A leucine on a helix of the target, a BrnT family toxin, lay at the centre of the site covered by this nanobody, with phenylalanines on one side and a proline-containing loop on the other. All structures and all effects on binding described here were computed, and none was measured.

Target sequence: MLDGQGFVWDSDKASRNASQHGVSFEQAREAFLDPLARYEDASPQEEARQACIGLTIEYRLLYVVHVIREGDVLRLISARLAEPAERRRYEND

Starting nanobody: EVQLVESGGGVVQPGGSLRLSCAASGFTSSTDSMYWYRQAAGIERELIASIFFPSVIYYVDSVKGRFTISRDNSENTMYLQMNSLRAEDTGLYYCASKRVGFPIVGANGNIYWGQGTLVTVSS

Computed backbone of the complex, before any changes:
Amino acid sequence: MLDGQGFVWDSDKASRNASQHGVSFEQAREAFLDPLARYEDASPQEEARQACIGLTIEYRLLYVVHVIREGDVLRLISARLAEPAERRRYEND
Amino acid sequence: EVQLVESGGGVVQPGGSLRLSCAASGFTSSTDSMYWYRQAAGIERELIASIFFPSVIYYVDSVKGRFTISRDNSENTMYLQMNSLRAEDTGLYYCASKRVGFPIVGANGNIYWGQGTLVTVSS
Repeated sequence: MLDGQGFVWDSDKASRNASQHGVSFEQAREAFLDPLARYEDASPQEEARQACIGLTIEYRLLYVVHVIREGDVLRLISARLAEPAERRRYEND
Repeated sequence: EVQLVESGGGVVQPGGSLRLSCAASGFTSSTDSMYWYRQAAGIERELIASIFFPSVIYYVDSVKGRFTISRDNSENTMYLQMNSLRAEDTGLYYCASKRVGFPIVGANGNIYWGQGTLVTVSS
């Protein structure tokens, strides 16, 4: 069924993220379709995390923290609406 | 360096079908997002379909239900199946790719473009 690239996530984190931020991880995947999406380093310390700042199909601008795992799988860590500074970085790109 | 080569364009009558291909070569990844754009004469290039493999897909309303985007990572190739073609679908069709790389430090990512393949829908 999966033909290579997939998304994975912790179900408890996804539930907490939806409760706290109003963003489902299913919806967060759509940000990666945005050709104008911005990718930034989001590693707080030694972790190789990235952030995708991108628009969903419903035009919500999201900030999606993720990690690329072996086998071309994206692990979603968190997703929320972009903050004003992040929106400005997206618009200035 | 990523290179994209489109093929499959041609002349077709209204109601007909064409299948476009976009072959990617060079340093590519299955985490790349890929896109189809089209450009009619005198108009700016417009996004018509996007895919982040395997299952995250977007179409503009004017092509929904008629066009199907797909991707075969084993051959690094993206396809656009175009059915029920109309005169207004005439134009130069481009594929594009945007990297989601690992690791990325301060990178914005670049869009790579193909040269385009011409689709003409005429009676």

Residues were numbered sequentially along each chain, not by an antibody scheme. In the starting model, CDR2 residues S50, F52 and V56 gathered around that leucine, target L33. CDR1 reached target D72, and CDR3 lay against target Y39. Each mutant of the binder was compared with the baseline, the best design up to that point.

When K98L was introduced, the predicted complex was weaker. The CDR3 lysine had hydrogen-bonded to the backbone of target P35 and A37 and rested against target P35 and Y39. Leucine is shorter, branched and unable to make those bonds, so it may have suited this loop poorly, although the mutant could not be placed reliably on the target. The starting design remained the baseline.

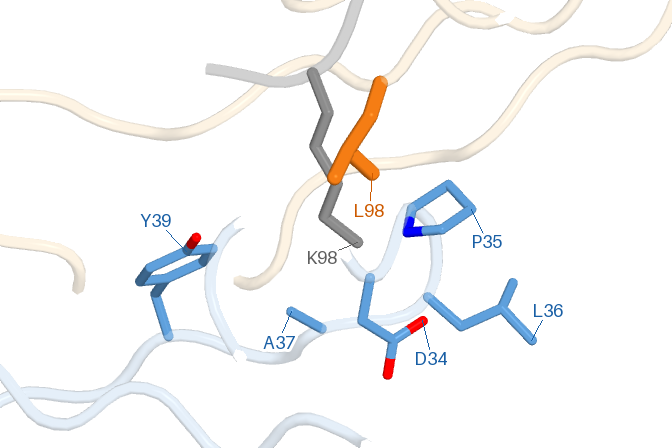
K98L is shown with the old side chain in gray, the new one in orange and target D34, P35, L36, A37 and Y39 in blue. Each close-up shows one of several predicted models, with close polar atoms joined by dashes; the discussion ignores those that don't recur across predictions.

On making Y35W+F53Y, predicted binding went down. Y35 in CDR1 had lain against target D34 and P35, and F53 in CDR2 against target G4 and Q5. Both replacements kept an aromatic ring but added bulk, which these loops may not have accommodated. No dependable pose emerged to separate their effects, and neither was kept.

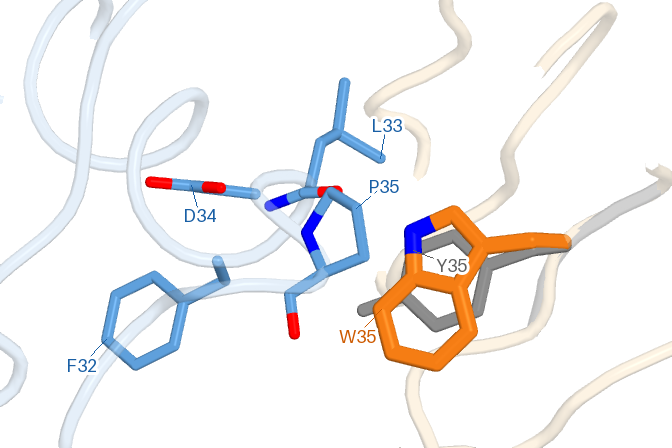
Y35W is overlaid on the earlier pose, beside target F32, L33, D34 and P35.

The predicted consequence of T31L+I104S was greatly strengthened binding. In CDR1, T31 had touched only target D72, whereas leucine also reached target I68 and L74. In CDR3, I104 had rested on target Y39, and serine found no lasting partner. Elsewhere, binder F53 gained target G6, while binder P54 and V56 lost target Q5 and E30, respectively. Covering the hydrophobic strand residues with leucine was a plausible source of the gain, though neither substitution was tested alone. This mutant became the baseline.

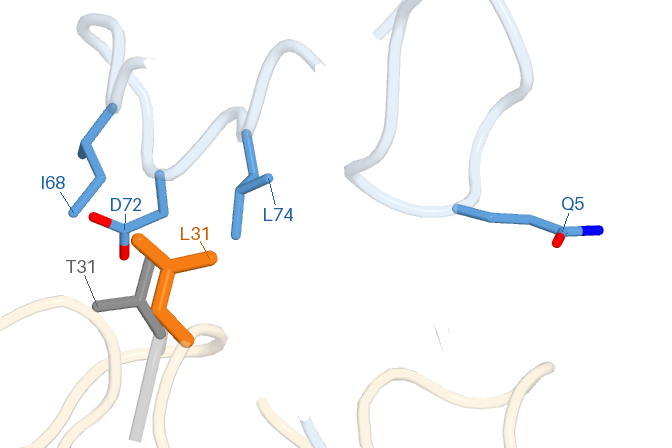
T31L is shown with target Q5, I68, D72 and L74.

With F52L, the nanobody ranked far below the new baseline in predicted binding. The CDR2 phenylalanine had spanned a hydrophobic patch formed by target F7, F32, L33 and L74. Leucine preserved the nonpolar character but gave no trustworthy complex, suggesting that the patch needed the breadth of the flat ring. F52 was retained.

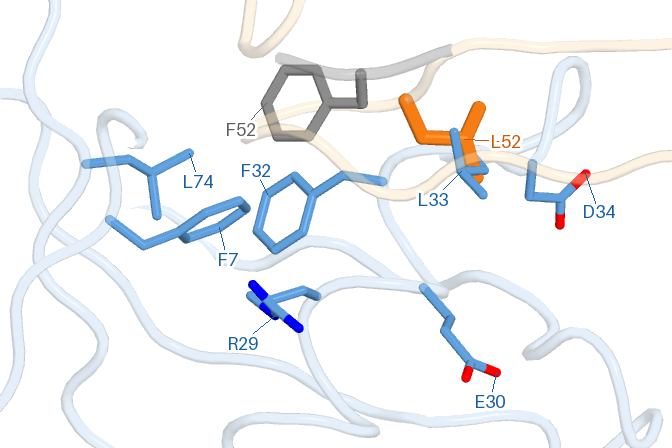
F52L is overlaid on the earlier pose, among target residues including F7, F32, L33 and L74.

The S30K mutant was expected to bind far less tightly than the baseline. In CDR1, S30 had hydrogen-bonded to target D72 through both its backbone and its side chain. Although lysine might seem a natural partner for aspartate, the mutant had no well-defined binding mode. Opposite charge alone apparently did not replace the close fit of the serine, which stayed in place.

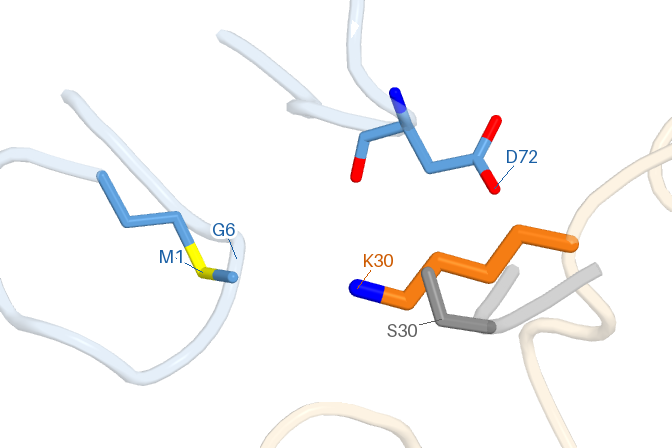
S30K is overlaid on the earlier pose, near target M1, G6 and D72.

Incorporating S29Y reduced predicted affinity. This CDR1 serine had only grazed target D72, and tyrosine made no persistent contact in its place. Binder F52 also lost its contact with target F32, so the large ring may have disturbed the seating of the binder while adding nothing of its own. It was not carried forward.

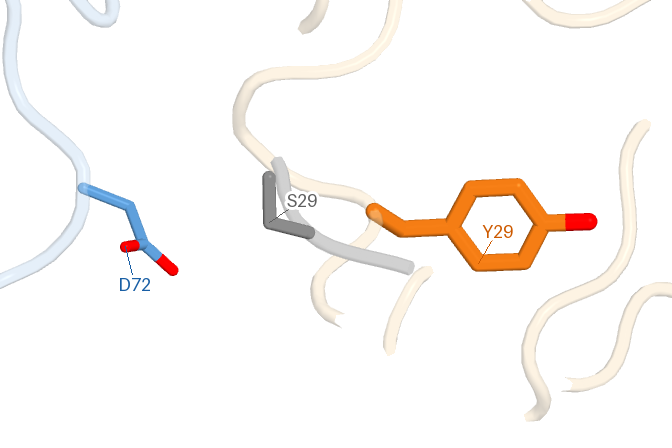
S29Y is shown with target D72.

When S30E+S33L was introduced, the modelled complex was far weaker. Binder S30 had hydrogen-bonded to target D72, and binder S33, also in CDR1, to the backbone of target F32. Glutamate could have been repelled by the aspartate, and leucine could have been too large so near the target helix. The mutant's placement was too uncertain to distinguish these explanations, and the baseline stood.

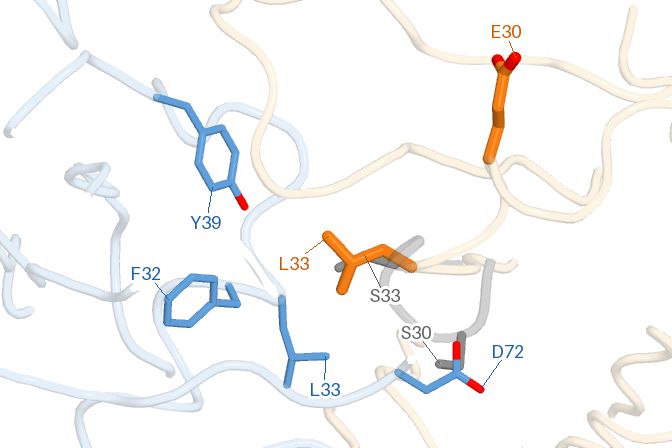
S30E+S33L is shown with target F32, L33, Y39 and D72.

On making Y35G, computed binding fell sharply. In the baseline, binder Y35 hydrogen-bonded to the backbone of target L33 and lay against target L33 and P35. Glycine removed both the ring and its hydroxyl, probably leaving a gap where the target helix runs into a loop. No reliable complex was obtained, and the tyrosine was kept.

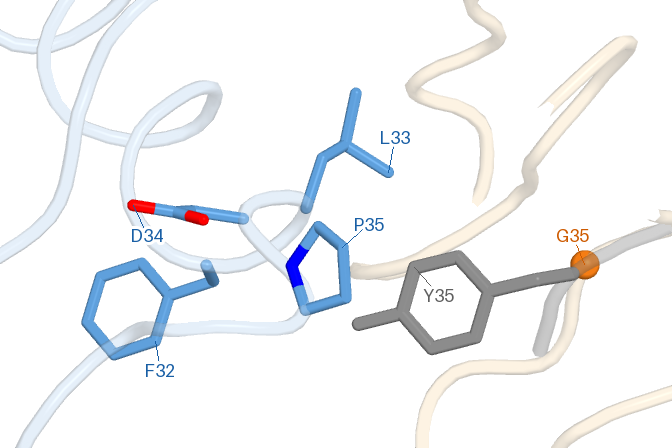
Y35G is overlaid on the earlier pose, beside target F32, L33, D34 and P35.

The predicted consequence of F52L+F102A was greatly weakened binding. Binder F52 again lost the ring that had covered target F7, F32, L33 and L74, whereas F102 in CDR3 had merely brushed target Y39. The mutant could not be positioned with confidence and was dropped. Since F52L alone had been very damaging, little could be inferred about F102A.

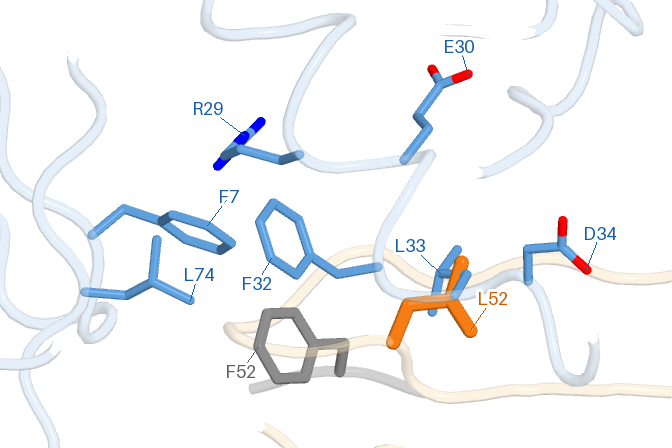
F52L from this double mutant is overlaid on the earlier pose, with target residues including F7, F32, L33 and L74.

With F52L+F53G, the nanobody ranked far below the baseline in predicted binding. Besides shrinking the side chain over the hydrophobic patch, this pair removed the neighbouring CDR2 ring, which had rested on target G6 and F7. The resulting pose was uncertain, and any cost of F53G could not be separated from that of F52L. Both phenylalanines stayed.

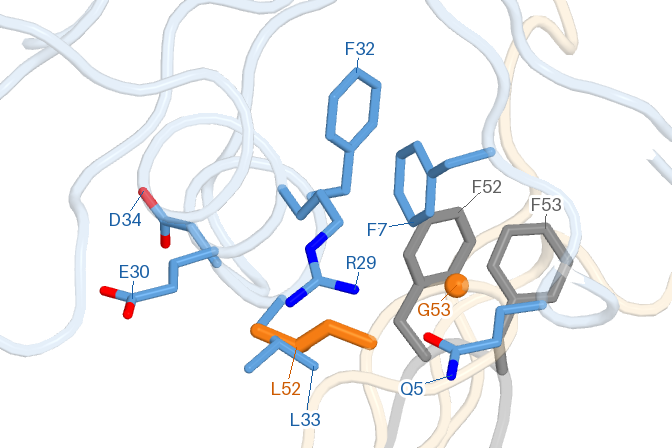
F52L+F53G is overlaid on the earlier pose, with target residues including Q5, F7, F32 and L33.

The S55R+V105L mutant was expected to bind much less tightly than the baseline. S55 in CDR2 had been in marginal contact with target Q5 and R29, and V105 in CDR3 had no consistent partner. These slight contacts did not explain so large a loss. Repulsion between the new arginine and target R29 was possible, but no credible pose was available to support it. The pair was discarded.

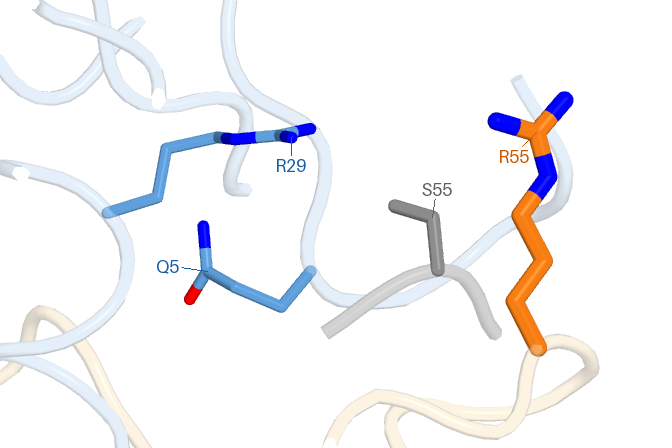
S55R is shown with target Q5 and R29.

Incorporating P54S+V100I boosted predicted affinity. Position 54 in CDR2 made no stable target contact as either proline or serine. In CDR3, V100 had touched target F32 and Y39, while isoleucine touched target Y39 and I68. Binder F53 additionally reached target L74, and binder F102 reached target Q50. The longer aliphatic side chain may have fitted the hydrophobic surface better, or removing proline may have let CDR2 settle. Both substitutions entered the baseline.

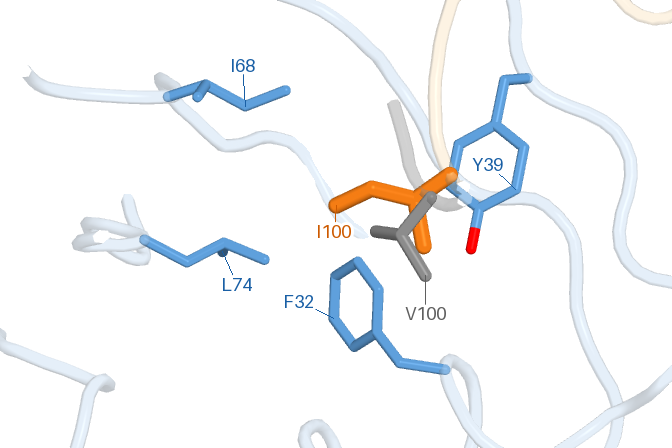
V100I is shown with target F32, Y39, I68 and L74.

When S33V was introduced, the predicted complex was tighter. Binder position 33 exchanged a hydrogen bond to the backbone of target F32 for nonpolar contact with target L33. A compact hydrophobic group thus appeared more useful here than a hydroxyl, which must shed water to be buried. The earlier loss with S30E+S33L could have reflected either the greater length of leucine or the accompanying glutamate. S33V was added to the baseline.

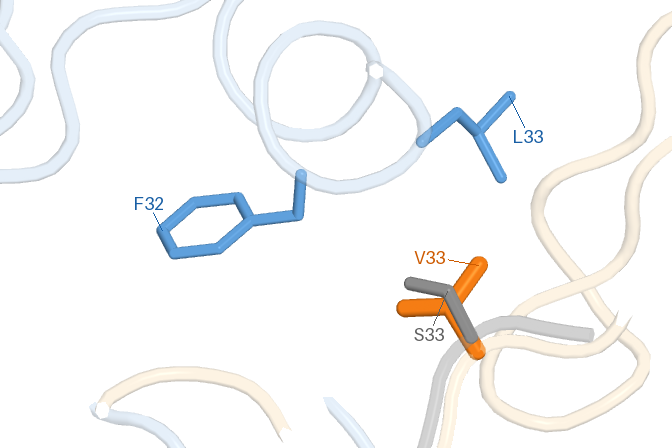
S33V is shown with target F32 and L33.

On making P103A, predicted binding stayed about level. The CDR3 proline had only skimmed target Y39, and alanine held no regular contact. The backbone of binder F102 gained a hydrogen bond to target Q50 without evident benefit. The proline seemed to contribute little, and the baseline was left unchanged.

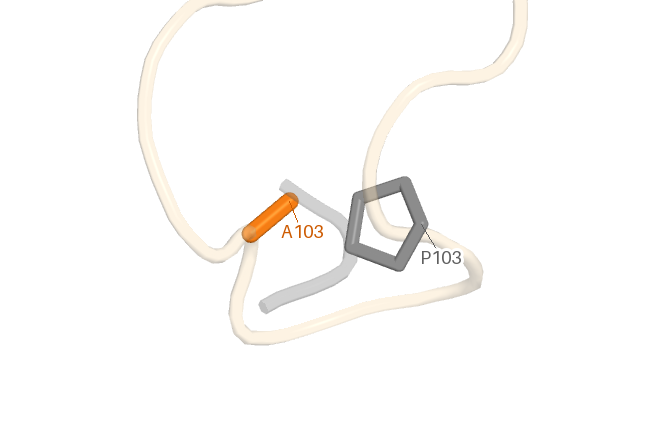
P103A is shown with the old binder overlaid on the new pose and no target residue near enough to draw.

The predicted consequence of S55Y+N108G was preserved binding. Binder S55 had lightly touched target R29, whereas tyrosine hydrogen-bonded to the backbone of target F7. Position 108 in CDR3 traded a glancing contact with target D93 for equally faint ones with target P35 and L36. Binder S104 gained a hydrogen bond to the backbone of target Y39, but binder L31 lost target I68. The gains and losses may have cancelled, and the pair was not adopted.

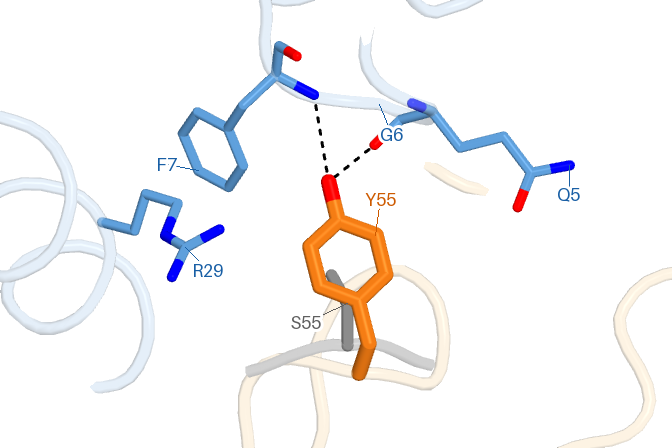
S55Y is shown with target Q5, G6, F7 and R29.

With S30R+K98M, the nanobody ranked alongside the baseline in predicted binding. Where binder S30 had hydrogen-bonded to target D72, arginine lay against that residue and bonded to the backbone of target Q5, G71 and D72. Methionine gave up the lysine's bonds to the backbone of target P35 and A37 but rested on that proline. Binder F102 also gained contacts with target Y39 and E40 and a backbone hydrogen bond to target Q50.

The contrast with S30K and K98L suggested that shape mattered: arginine can bridge more widely spaced acceptors than lysine, and unbranched methionine resembles the lysine stem more than leucine does. However, the baseline had changed since those mutants, and one substitution might have offset the other. Neither was carried forward.

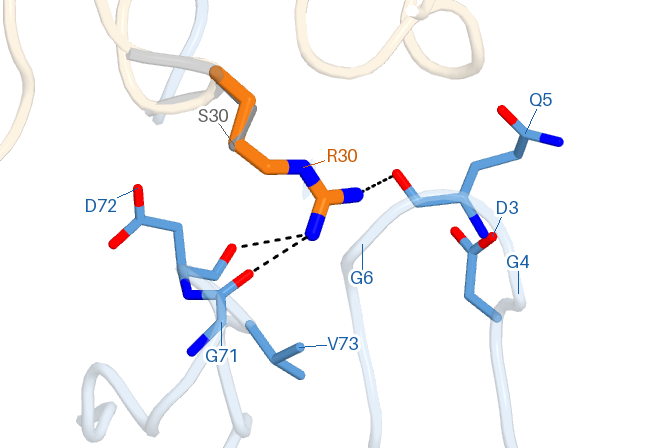
S30R is shown with target residues including Q5, G6, G71 and D72.

The L31K+Y35E mutant was expected to bind far less tightly than the baseline. Binder L31 had lain against target I68 and D72, while binder Y35 had covered target P35 and hydrogen-bonded to the backbone of target L33. Both substitutions brought charge to largely nonpolar contacts, and the glutamate may also have been repelled by target D34. No secure pose was found, the loss could not be apportioned, and the pair was rejected.

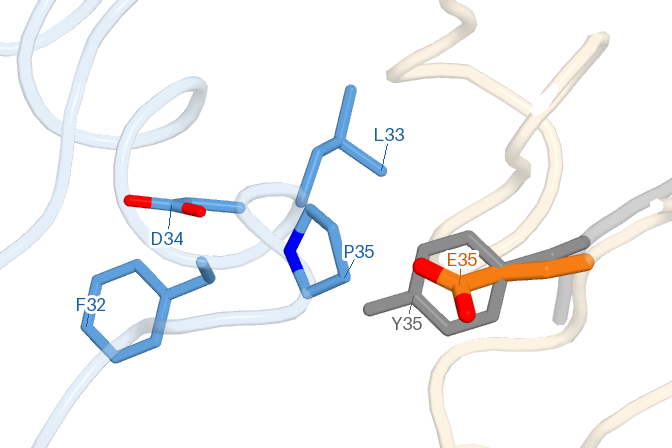
Y35E is shown with target F32, L33, D34 and P35.

The best design overall carried T31L+S33V+P54S+V100I+I104S. It was predicted to bind far better than the starting nanobody, and its interface was modelled with confidence.

Final nanobody: EVQLVESGGGVVQPGGSLRLSCAASGFTSSLDVMYWYRQAAGIERELIASIFFSSVIYYVDSVKGRFTISRDNSENTMYLQMNSLRAEDTGLYYCASKRIGFPSVGANGNIYWGQGTLVTVSS

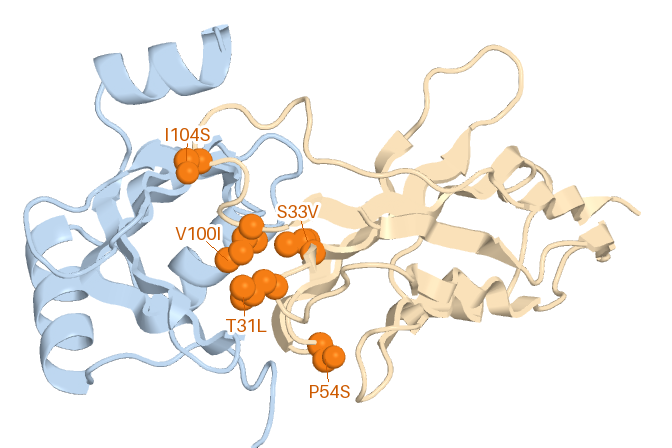
The whole final complex is shown with the target in pale blue, the binder in pale orange and the side chains that differ from the start as orange spheres.

Taken together, the predictions favored a binder that covered target F7, F32, L33, Y39, I68 and L74 with closely fitting hydrophobic side chains. Single substitutions gave the clearest support to three binder positions: phenylalanine at 52 over the hydrophobic patch, tyrosine at 35 beside target L33 and P35, and a compact valine at 33. Leucine at 31 and isoleucine at 100 extended the coverage to target I68, although each arrived with a second substitution, and binder F53 lay against target F7 and L74.

Around this core, the favored design placed binder S29 and S30 in hydrogen bonds with target D72, and binder K98 against the backbone of target P35 and A37. Arginine at 30 with methionine at 98 was an equally ranked alternative, and extra peripheral hydrogen bonds brought no clear predicted gain. The predictions disfavored shrinking the binder's rings at 35 or 52, tyrosine at 29, lysine at 30 and leucine at 98, as well as the double mutants that put glutamate at 30, charges at 31 and 35, or arginine at 55.